Side-chain replacements in a minibinder against TerB

The target is a putative tellurium resistance protein, TerB, from Deinococcus, and the site is a largely helical surface where greasy side chains sit among charged ones. The chemical problem is to cover the nonpolar parts without burying a charge that has no partner. The binder is a 69-residue helical miniprotein. All structures and binding effects here are computed predictions, and none is a laboratory measurement.

Target sequence: MGFFNKLRQLAEDGTKMAQDGYARFNNAAFADATMAACALIGAADGQIDSQERSRTAQFITSSDKLRTFDVSKLREKYERYCDVISRDFDFGKIELMQVIGKVRKPEEARAVVQLAVVIANADGDFDAREQAVMREVIHALGLSPAEFGL

Starting binder: MSEEEERAEIAAEIMKLAVPVLKKELGNESEAKNMAFAITEGIRKGLLSLEEAEELKEELKKVKEEQNQ

The two are predicted to dock like this:
């Protein structure tokens, strides 16, 4: 009876506690790292699927949590990083990992991982290629994959 | 492991479970992601004790298995 009501209550309480969400995306390094990670996860098979790219971009602009940010700028960052990957996957991946590695505060780095997962993957179940990319992103952030069950 | 690291680990595991569970319950992916994000950001900031968060994780596993039957 109450499990989903419990989840709704936790979401409401969590929303009240997440008062700094807007401030995080005003941090350019955090915003860039998150959007770059989303592009890399979406490119786990070596290329960006156009339908997945569009779905992710749409989520960025329609999410209630992201609407308090300049979502057009977040979407622009995401699309630009997707273009970088599409132009040359190997060099694009190196460039985006360097962008990700600029996040230095552990709290922000952990939030990058969590947000990128939510934004880039609808199911929460990752195939082996996506898991490998996530491990690389986590390492670029100076964190351990074990911290995230990977 | 610091409490921040333990909360991050549990929050990430809960996210992976909560999104599909809520997606099936709500029939809306964006709403499921928003709810899961709010819960797990709360946990990172101290919502629930670590023990309560672990219990939530186990409850989500159970519900996810039940939804797949």
């Amino acid at each position: 009876m109450g499990f989903f009501n419990k989840l709704r209550q936790l979401a409401e309480d969590g929303t009240k506690m997440a008062q700094d969400g807007y401030a995080r995306f005003n941090n350019a390094a955090f915003a860039d790292a998150t959007m770059a990670a989303c592009a890399l996860i979406g490119a786990a098979d070596g290329q960006i699927d156009s339908q997945e790219r569009s779905r992710t971009a749409q989520f960025i602009t329609s999410s209630d949590k992201l609407r308090t940010f300049d979502v057009s700028k977040l979407r622009e960052k995401y699309e630009r990083y997707c273009d970088v990957i599409s132009r040359d996957f190997d060099f694009g991946k190196i460039e985006l990992m360097q962008v990700i590695g600029k996040v230095r505060k552990p709290e922000e780095a952990r939030a990058v991982v969590q947000l990128a997962v939510v934004i880039a993957n609808a199911d929460g179940d990752f195939d082996a290629r996506e898991q490998a990319v996530m491990r690389e992103v986590i390492h670029a952030l100076g964190l351990s994959p074990a911290e995230f069950g990977l | 492991m610091s409490e921040e690291e333990e909360r991050a680990e549990i929050a990430a595991e809960i996210m992976k479970l909560a999104v599909p569970v809520l997606k099936k319950e709500l029939g809306n992916e964006s709403e499921a992601k928003n709810m899961a994000f709010a819960i797990t950001e709360g946990i990172r900031k101290g919502l629930l004790s670590l023990e309560e968060a672990e219990e939530l994780k186990e409850e989500l596993k159970k519900v996810k298995e039940e939804q797949n039957q």

In the starting model, the binder's second and third helices and the loop between them cradle the target's N-terminal helix, including target F3, L7, L10 and A11. The binder's first and second helices also reach target R110, Q114, V118 and F148. Each trial modifies the current lead, initially this starting binder, and is compared with it.

The binder bearing S30->G is predicted to engage the target about as tightly as the current lead does. In the second helix, serine rests against target F59, whereas glycine, in a shifted pose, makes backbone hydrogen bonds to target N121 and D125. Binder M15 trades target V118 for F148. These changes seem to cancel, and serine stays.

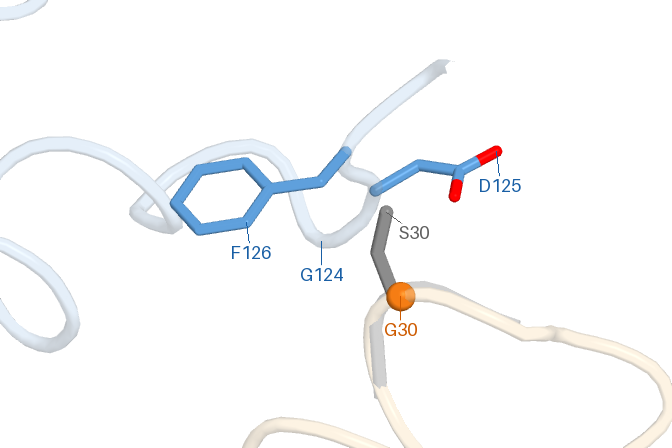
S30->G near target G124, D125 and F126, with the old binder laid onto the new pose, the old side chain gray, the new one orange and target residues blue. Dashes in these pictures mark polar contacts in a single prediction; the description keeps to bonds found in a majority of the models.

The T40->A/L47->W variant should bind much less tightly than the current lead. Binder T40 hydrogen-bonds to target Q114, and L47, in the loop, lies against target L10, D13 and M17. The variant has no reliable modelled pose, so its contacts cannot be read. Either the missing hydroxyl or the bulky indole could be responsible.

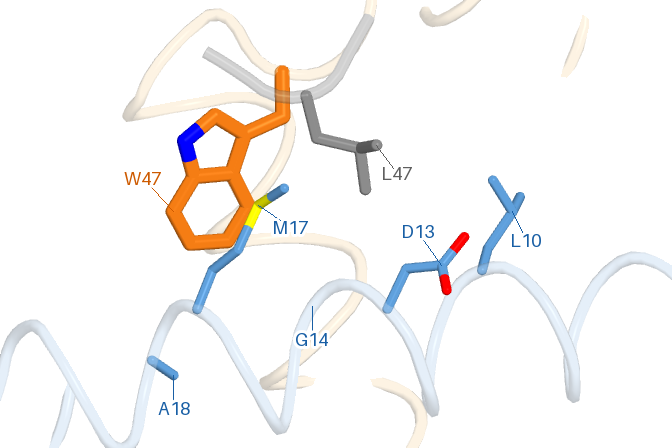
L47->W with target L10, D13, G14, M17 and A18.

K33->W in the binder likely improves on the current lead. The lysine, in the second helix, touches target F59, V118 and A122 and hydrogen-bonds to the V118 backbone. With tryptophan the pose shifts and the ring meets target F126 and L150, while binder M15 reaches target F148 and G149. A broad aromatic surface plausibly suits these nonpolar neighbors better than a charged amine does. This variant becomes the current lead.

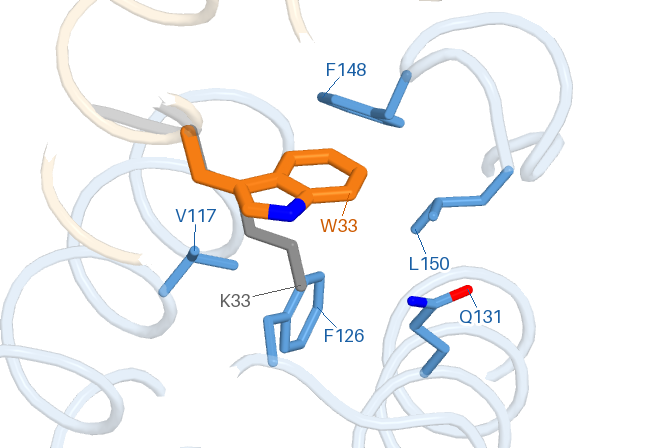
K33->W with target V117, F126, Q131, F148 and L150, the old binder laid onto the new pose.

Variant M15->F/E59->D behaves in the model as an improved binder. In the first helix, phenylalanine keeps methionine's contact with target F148 but not with G149. In the third helix, the shorter aspartate still touches target F3 but gives up the salt bridge to target K6. Binder W33 now also reaches target M134, and binder N34 hydrogen-bonds to target Q114. Aromatic contact with F148 is an appealing explanation, but neither replacement is tested alone. Both join the current lead.

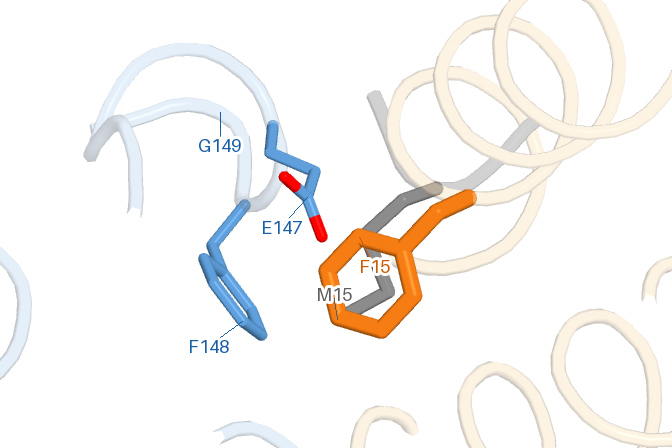
M15->F with target E147, F148 and G149.

F15->Y on this target is a probable impairment, and a large one. Tyrosine keeps the contact with target F148, adds G149 and hydrogen-bonds to the F148 backbone, but binder W33 loses target M134 and F148. Accommodating the hydroxyl may disturb the neighboring nonpolar cluster by more than the new bond repays.

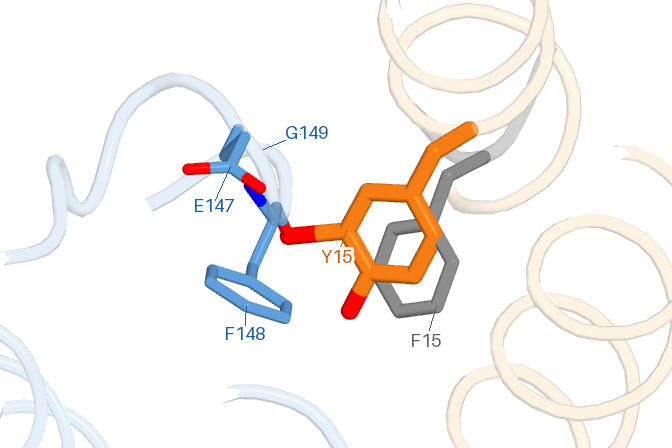
F15->Y with target E147, F148 and G149.

There is reason to expect that E29->D makes binding much weaker. The glutamate, in the second helix, leans on target F126 despite the nearby negative charge of target D125. Aspartate, one methylene shorter, holds no lasting contact. Binder W33 also loses target M134 and F148, and the hydrogen bond from binder N34 to target Q114 disappears. With the charge unchanged, side-chain length or aspartate's poorer helix propensity may be the cause.

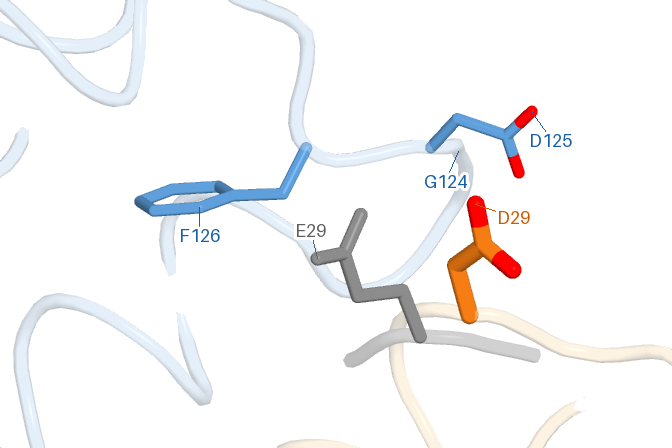
E29->D with target G124, D125 and F126.

The binder bearing I39->Y is predicted to hold the target far less tightly than the current lead does. Isoleucine, in the second helix, fits against target L7, L10 and A11. Tyrosine touches the same residues and adds a hydrogen bond to the L7 backbone, while binder E41 moves near the like-charged target E107. The ring may be too bulky for this space between helices.

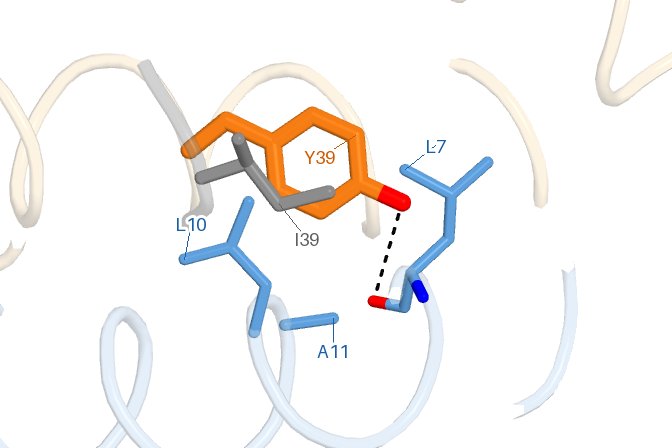
I39->Y with target L7, L10 and A11.

The F15->W variant should bind less tightly than the current lead. Tryptophan stays on target F148 and hydrogen-bonds to the backbone of target E147 and F148, while binder K16 loses target G149. The predicted loss is smaller than with tyrosine, but again extra hydrogen bonding does not make a larger ring a better fit.

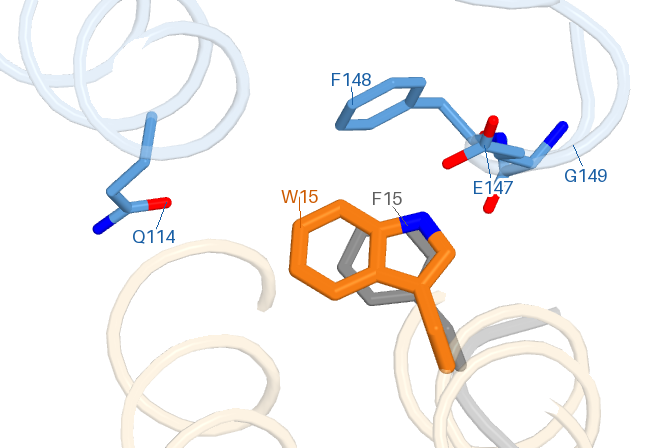
F15->W with target Q114, E147, F148 and G149.

F37->T in the binder likely gives far poorer binding than the current lead. The phenyl ring, in the second helix, lies across target R110 and Q114, whose long side chains offer surface to an aromatic face. Threonine has only a hydrogen bond to Q114, and binder E29 and W33 lose target F126 and M134, respectively. Removing the ring seems to loosen the neighboring interface too.

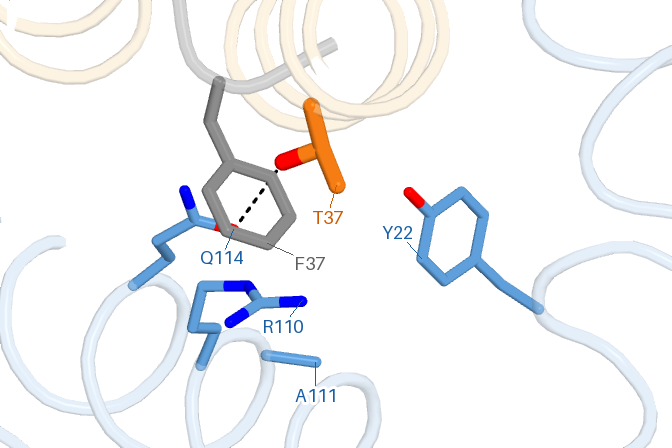
F37->T with target Y22, R110, A111 and Q114.

Variant E29->V/F37->E behaves as a badly compromised binder in the prediction. Valine removes the like-charge pairing with target D125, touches D125 and F126, and makes a backbone hydrogen bond to D125. Glutamate at binder position 37 keeps target Q114 but loses R110, despite their opposite charges. Losing the ring could explain the result, as with threonine, but valine's share is unknown.

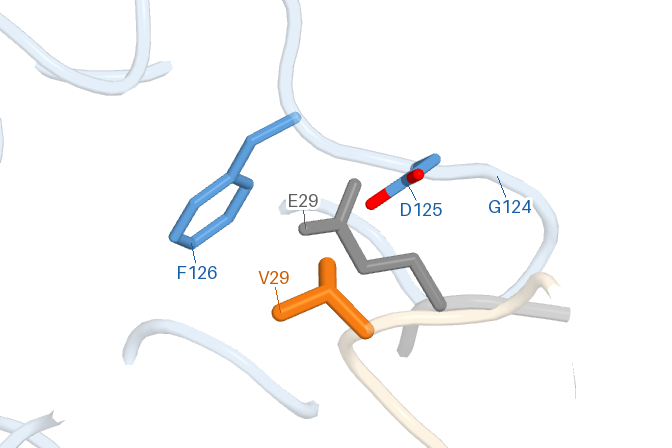
E29->V with target G124, D125 and F126.

A38->N/R44->D probably brings a large impairment. Both sit in the second helix. Asparagine keeps alanine's contact with target A11 and adds a hydrogen bond to target T15. Arginine lies along target R110, despite their shared charge, and forms a salt bridge with target E147, whereas aspartate finds no stable partner. The lost bridge and crowding at position 38 are both possible causes.

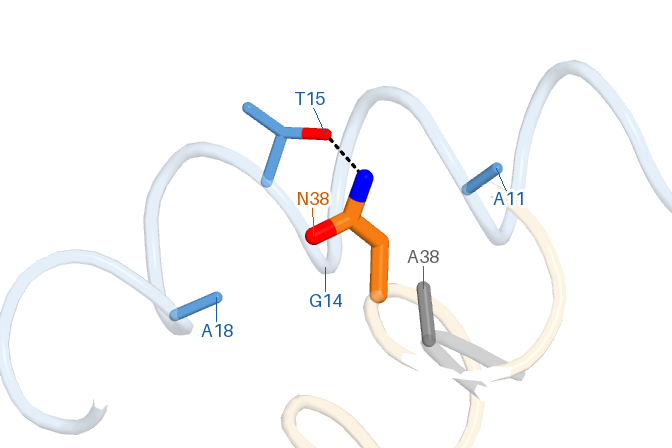
A38->N with target A11, G14, T15 and A18.

L47->I is expected to make binding much weaker. Both isomers touch target L10, D13 and M17 from the binder's loop, so the contacts do not explain the drop. Branching closer to the backbone might suit this loop poorly.

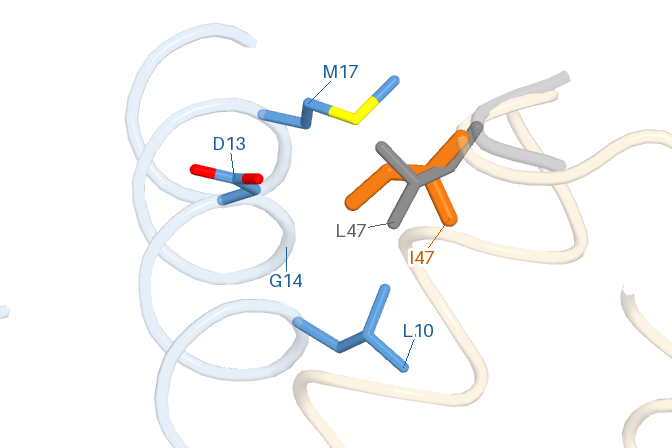
L47->I with target L10, D13, G14 and M17.

The binder bearing K23->E/D59->W is modelled as engaging the target far less tightly than the current lead does. The lysine, in the first helix, only grazes target D125, and glutamate, which shares that residue's charge, makes no persistent contact. Tryptophan keeps aspartate's contact with target F3 and adds L7, but binder E29 loses target F126. Charge reversal, added bulk or both could be at fault.

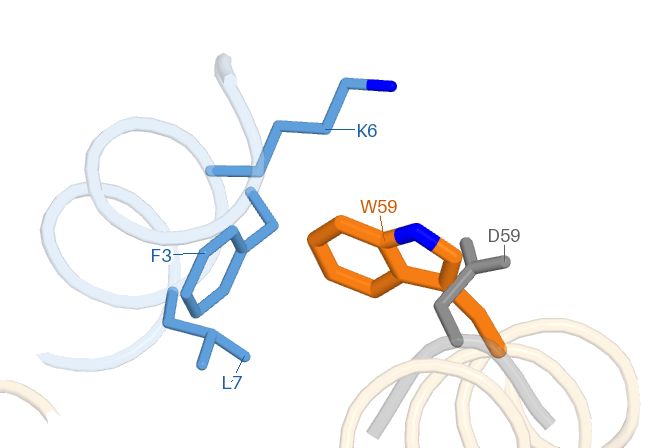
D59->W with target F3, K6 and L7.

The F15->N/S30->I variant should bind much less tightly than the current lead. Asparagine touches target E147 and F148 and hydrogen-bonds to the E147 backbone, but offers no aromatic face. Isoleucine exchanges serine's hydrogen bond to the target N121 backbone for contact with target N121, G124 and F126. The two effects cannot be separated.

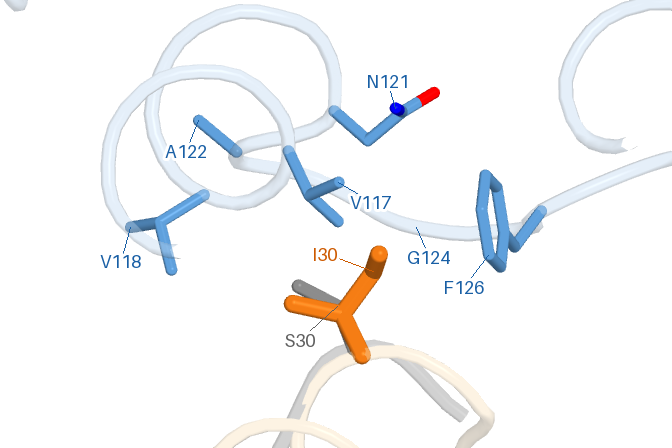
S30->I with target V117, V118, N121, A122, G124 and F126.

I39->W in the binder likely leaves it far poorer than the current lead. Tryptophan meets target L7, L10 and A11 just as isoleucine does, but binder V21 and L22 lose target F4, and L22 also loses target L7. Together with the tyrosine result, this suggests that a large ring here displaces the target's N-terminal helix.

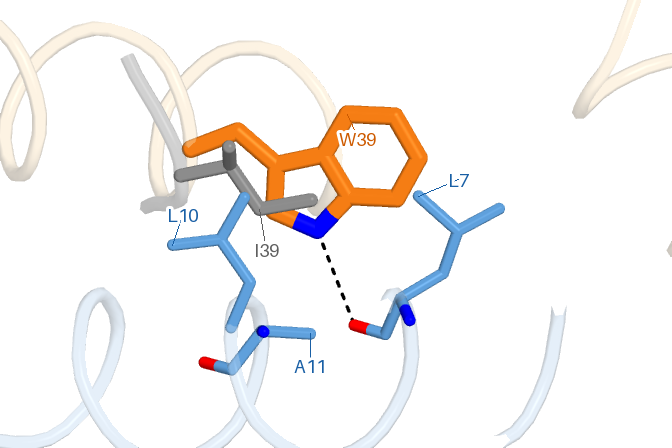
I39->W with target L7, L10 and A11.

Variant L26->F/W33->Y behaves computationally as a severely weakened binder. At the end of the first helix, leucine only brushes target R8, while phenylalanine contacts both R8 and target F4. Binder W33 fills a pocket of target V113, V117, F126, M134, F148 and L150, of which tyrosine retains only F126. The underfilled pocket is the likelier cause, though tyrosine is not tested alone.

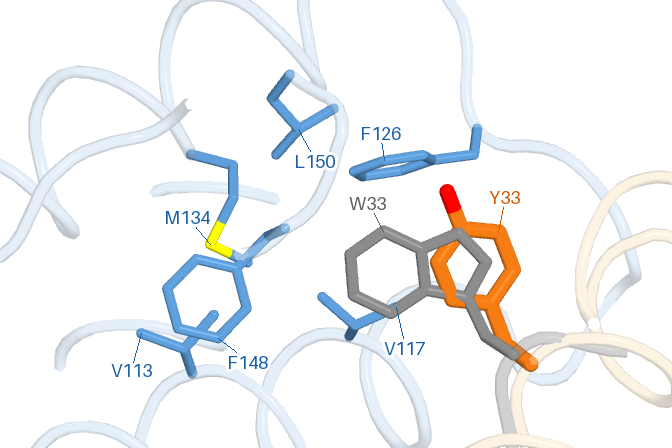
W33->Y with target V113, V117, F126, M134, F148 and L150.

E41->Q is a probable large impairment on this target. The glutamate, in the second helix, lies against target R110 and forms a salt bridge with it. Neutral glutamine touches target Q114 instead, and binder W33 loses target M134. Since the two side chains are similar in size, the charge appears to be what matters.

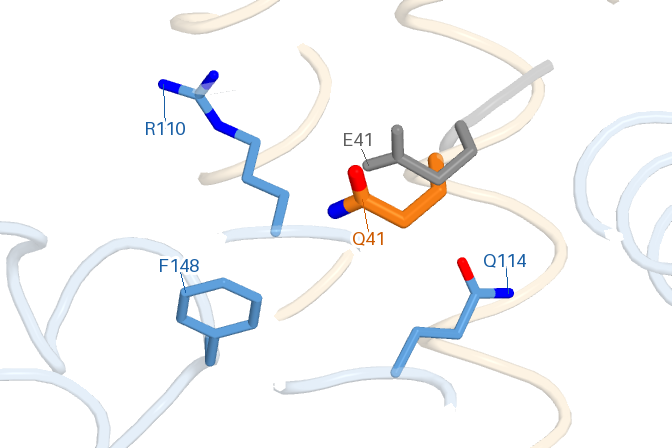
E41->Q with target R110, Q114 and F148.

The best design overall carries M15->F/K33->W/E59->D. It is predicted to bind far better than the starting binder, and its interface is modelled with confidence.

Final binder: MSEEEERAEIAAEIFKLAVPVLKKELGNESEAWNMAFAITEGIRKGLLSLEEAEELKEDLKKVKEEQNQ

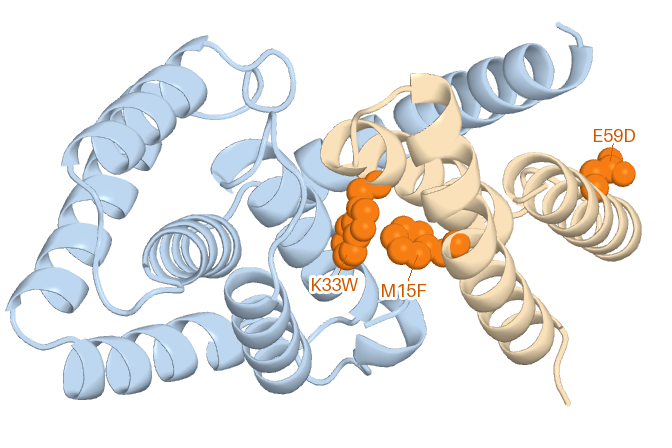
The final complex, with the target pale blue, the binder pale orange and the side chains that differ from the start as orange spheres.

For this target, the predictions favor tryptophan at binder position 33, filling the nonpolar pocket around target F126, M134 and L150. Beside it they favor phenylalanine at 15 against target F148 and at 37 across target R110 and Q114. They favor glutamate at binder 41 to pair with target R110, and glutamate over aspartate at 29. Binder R44, which bridges to target E147, also looks worth keeping, although it is only changed as part of a pair.

Along the target's N-terminal helix, the predictions favor aliphatic side chains of the existing shapes, isoleucine at binder 39 and leucine at 47. They argue against large rings at 39, against even the isomeric swap at 47, and against trading the phenyl rings at 15 or 37 for side chains that offer a new hydrogen bond.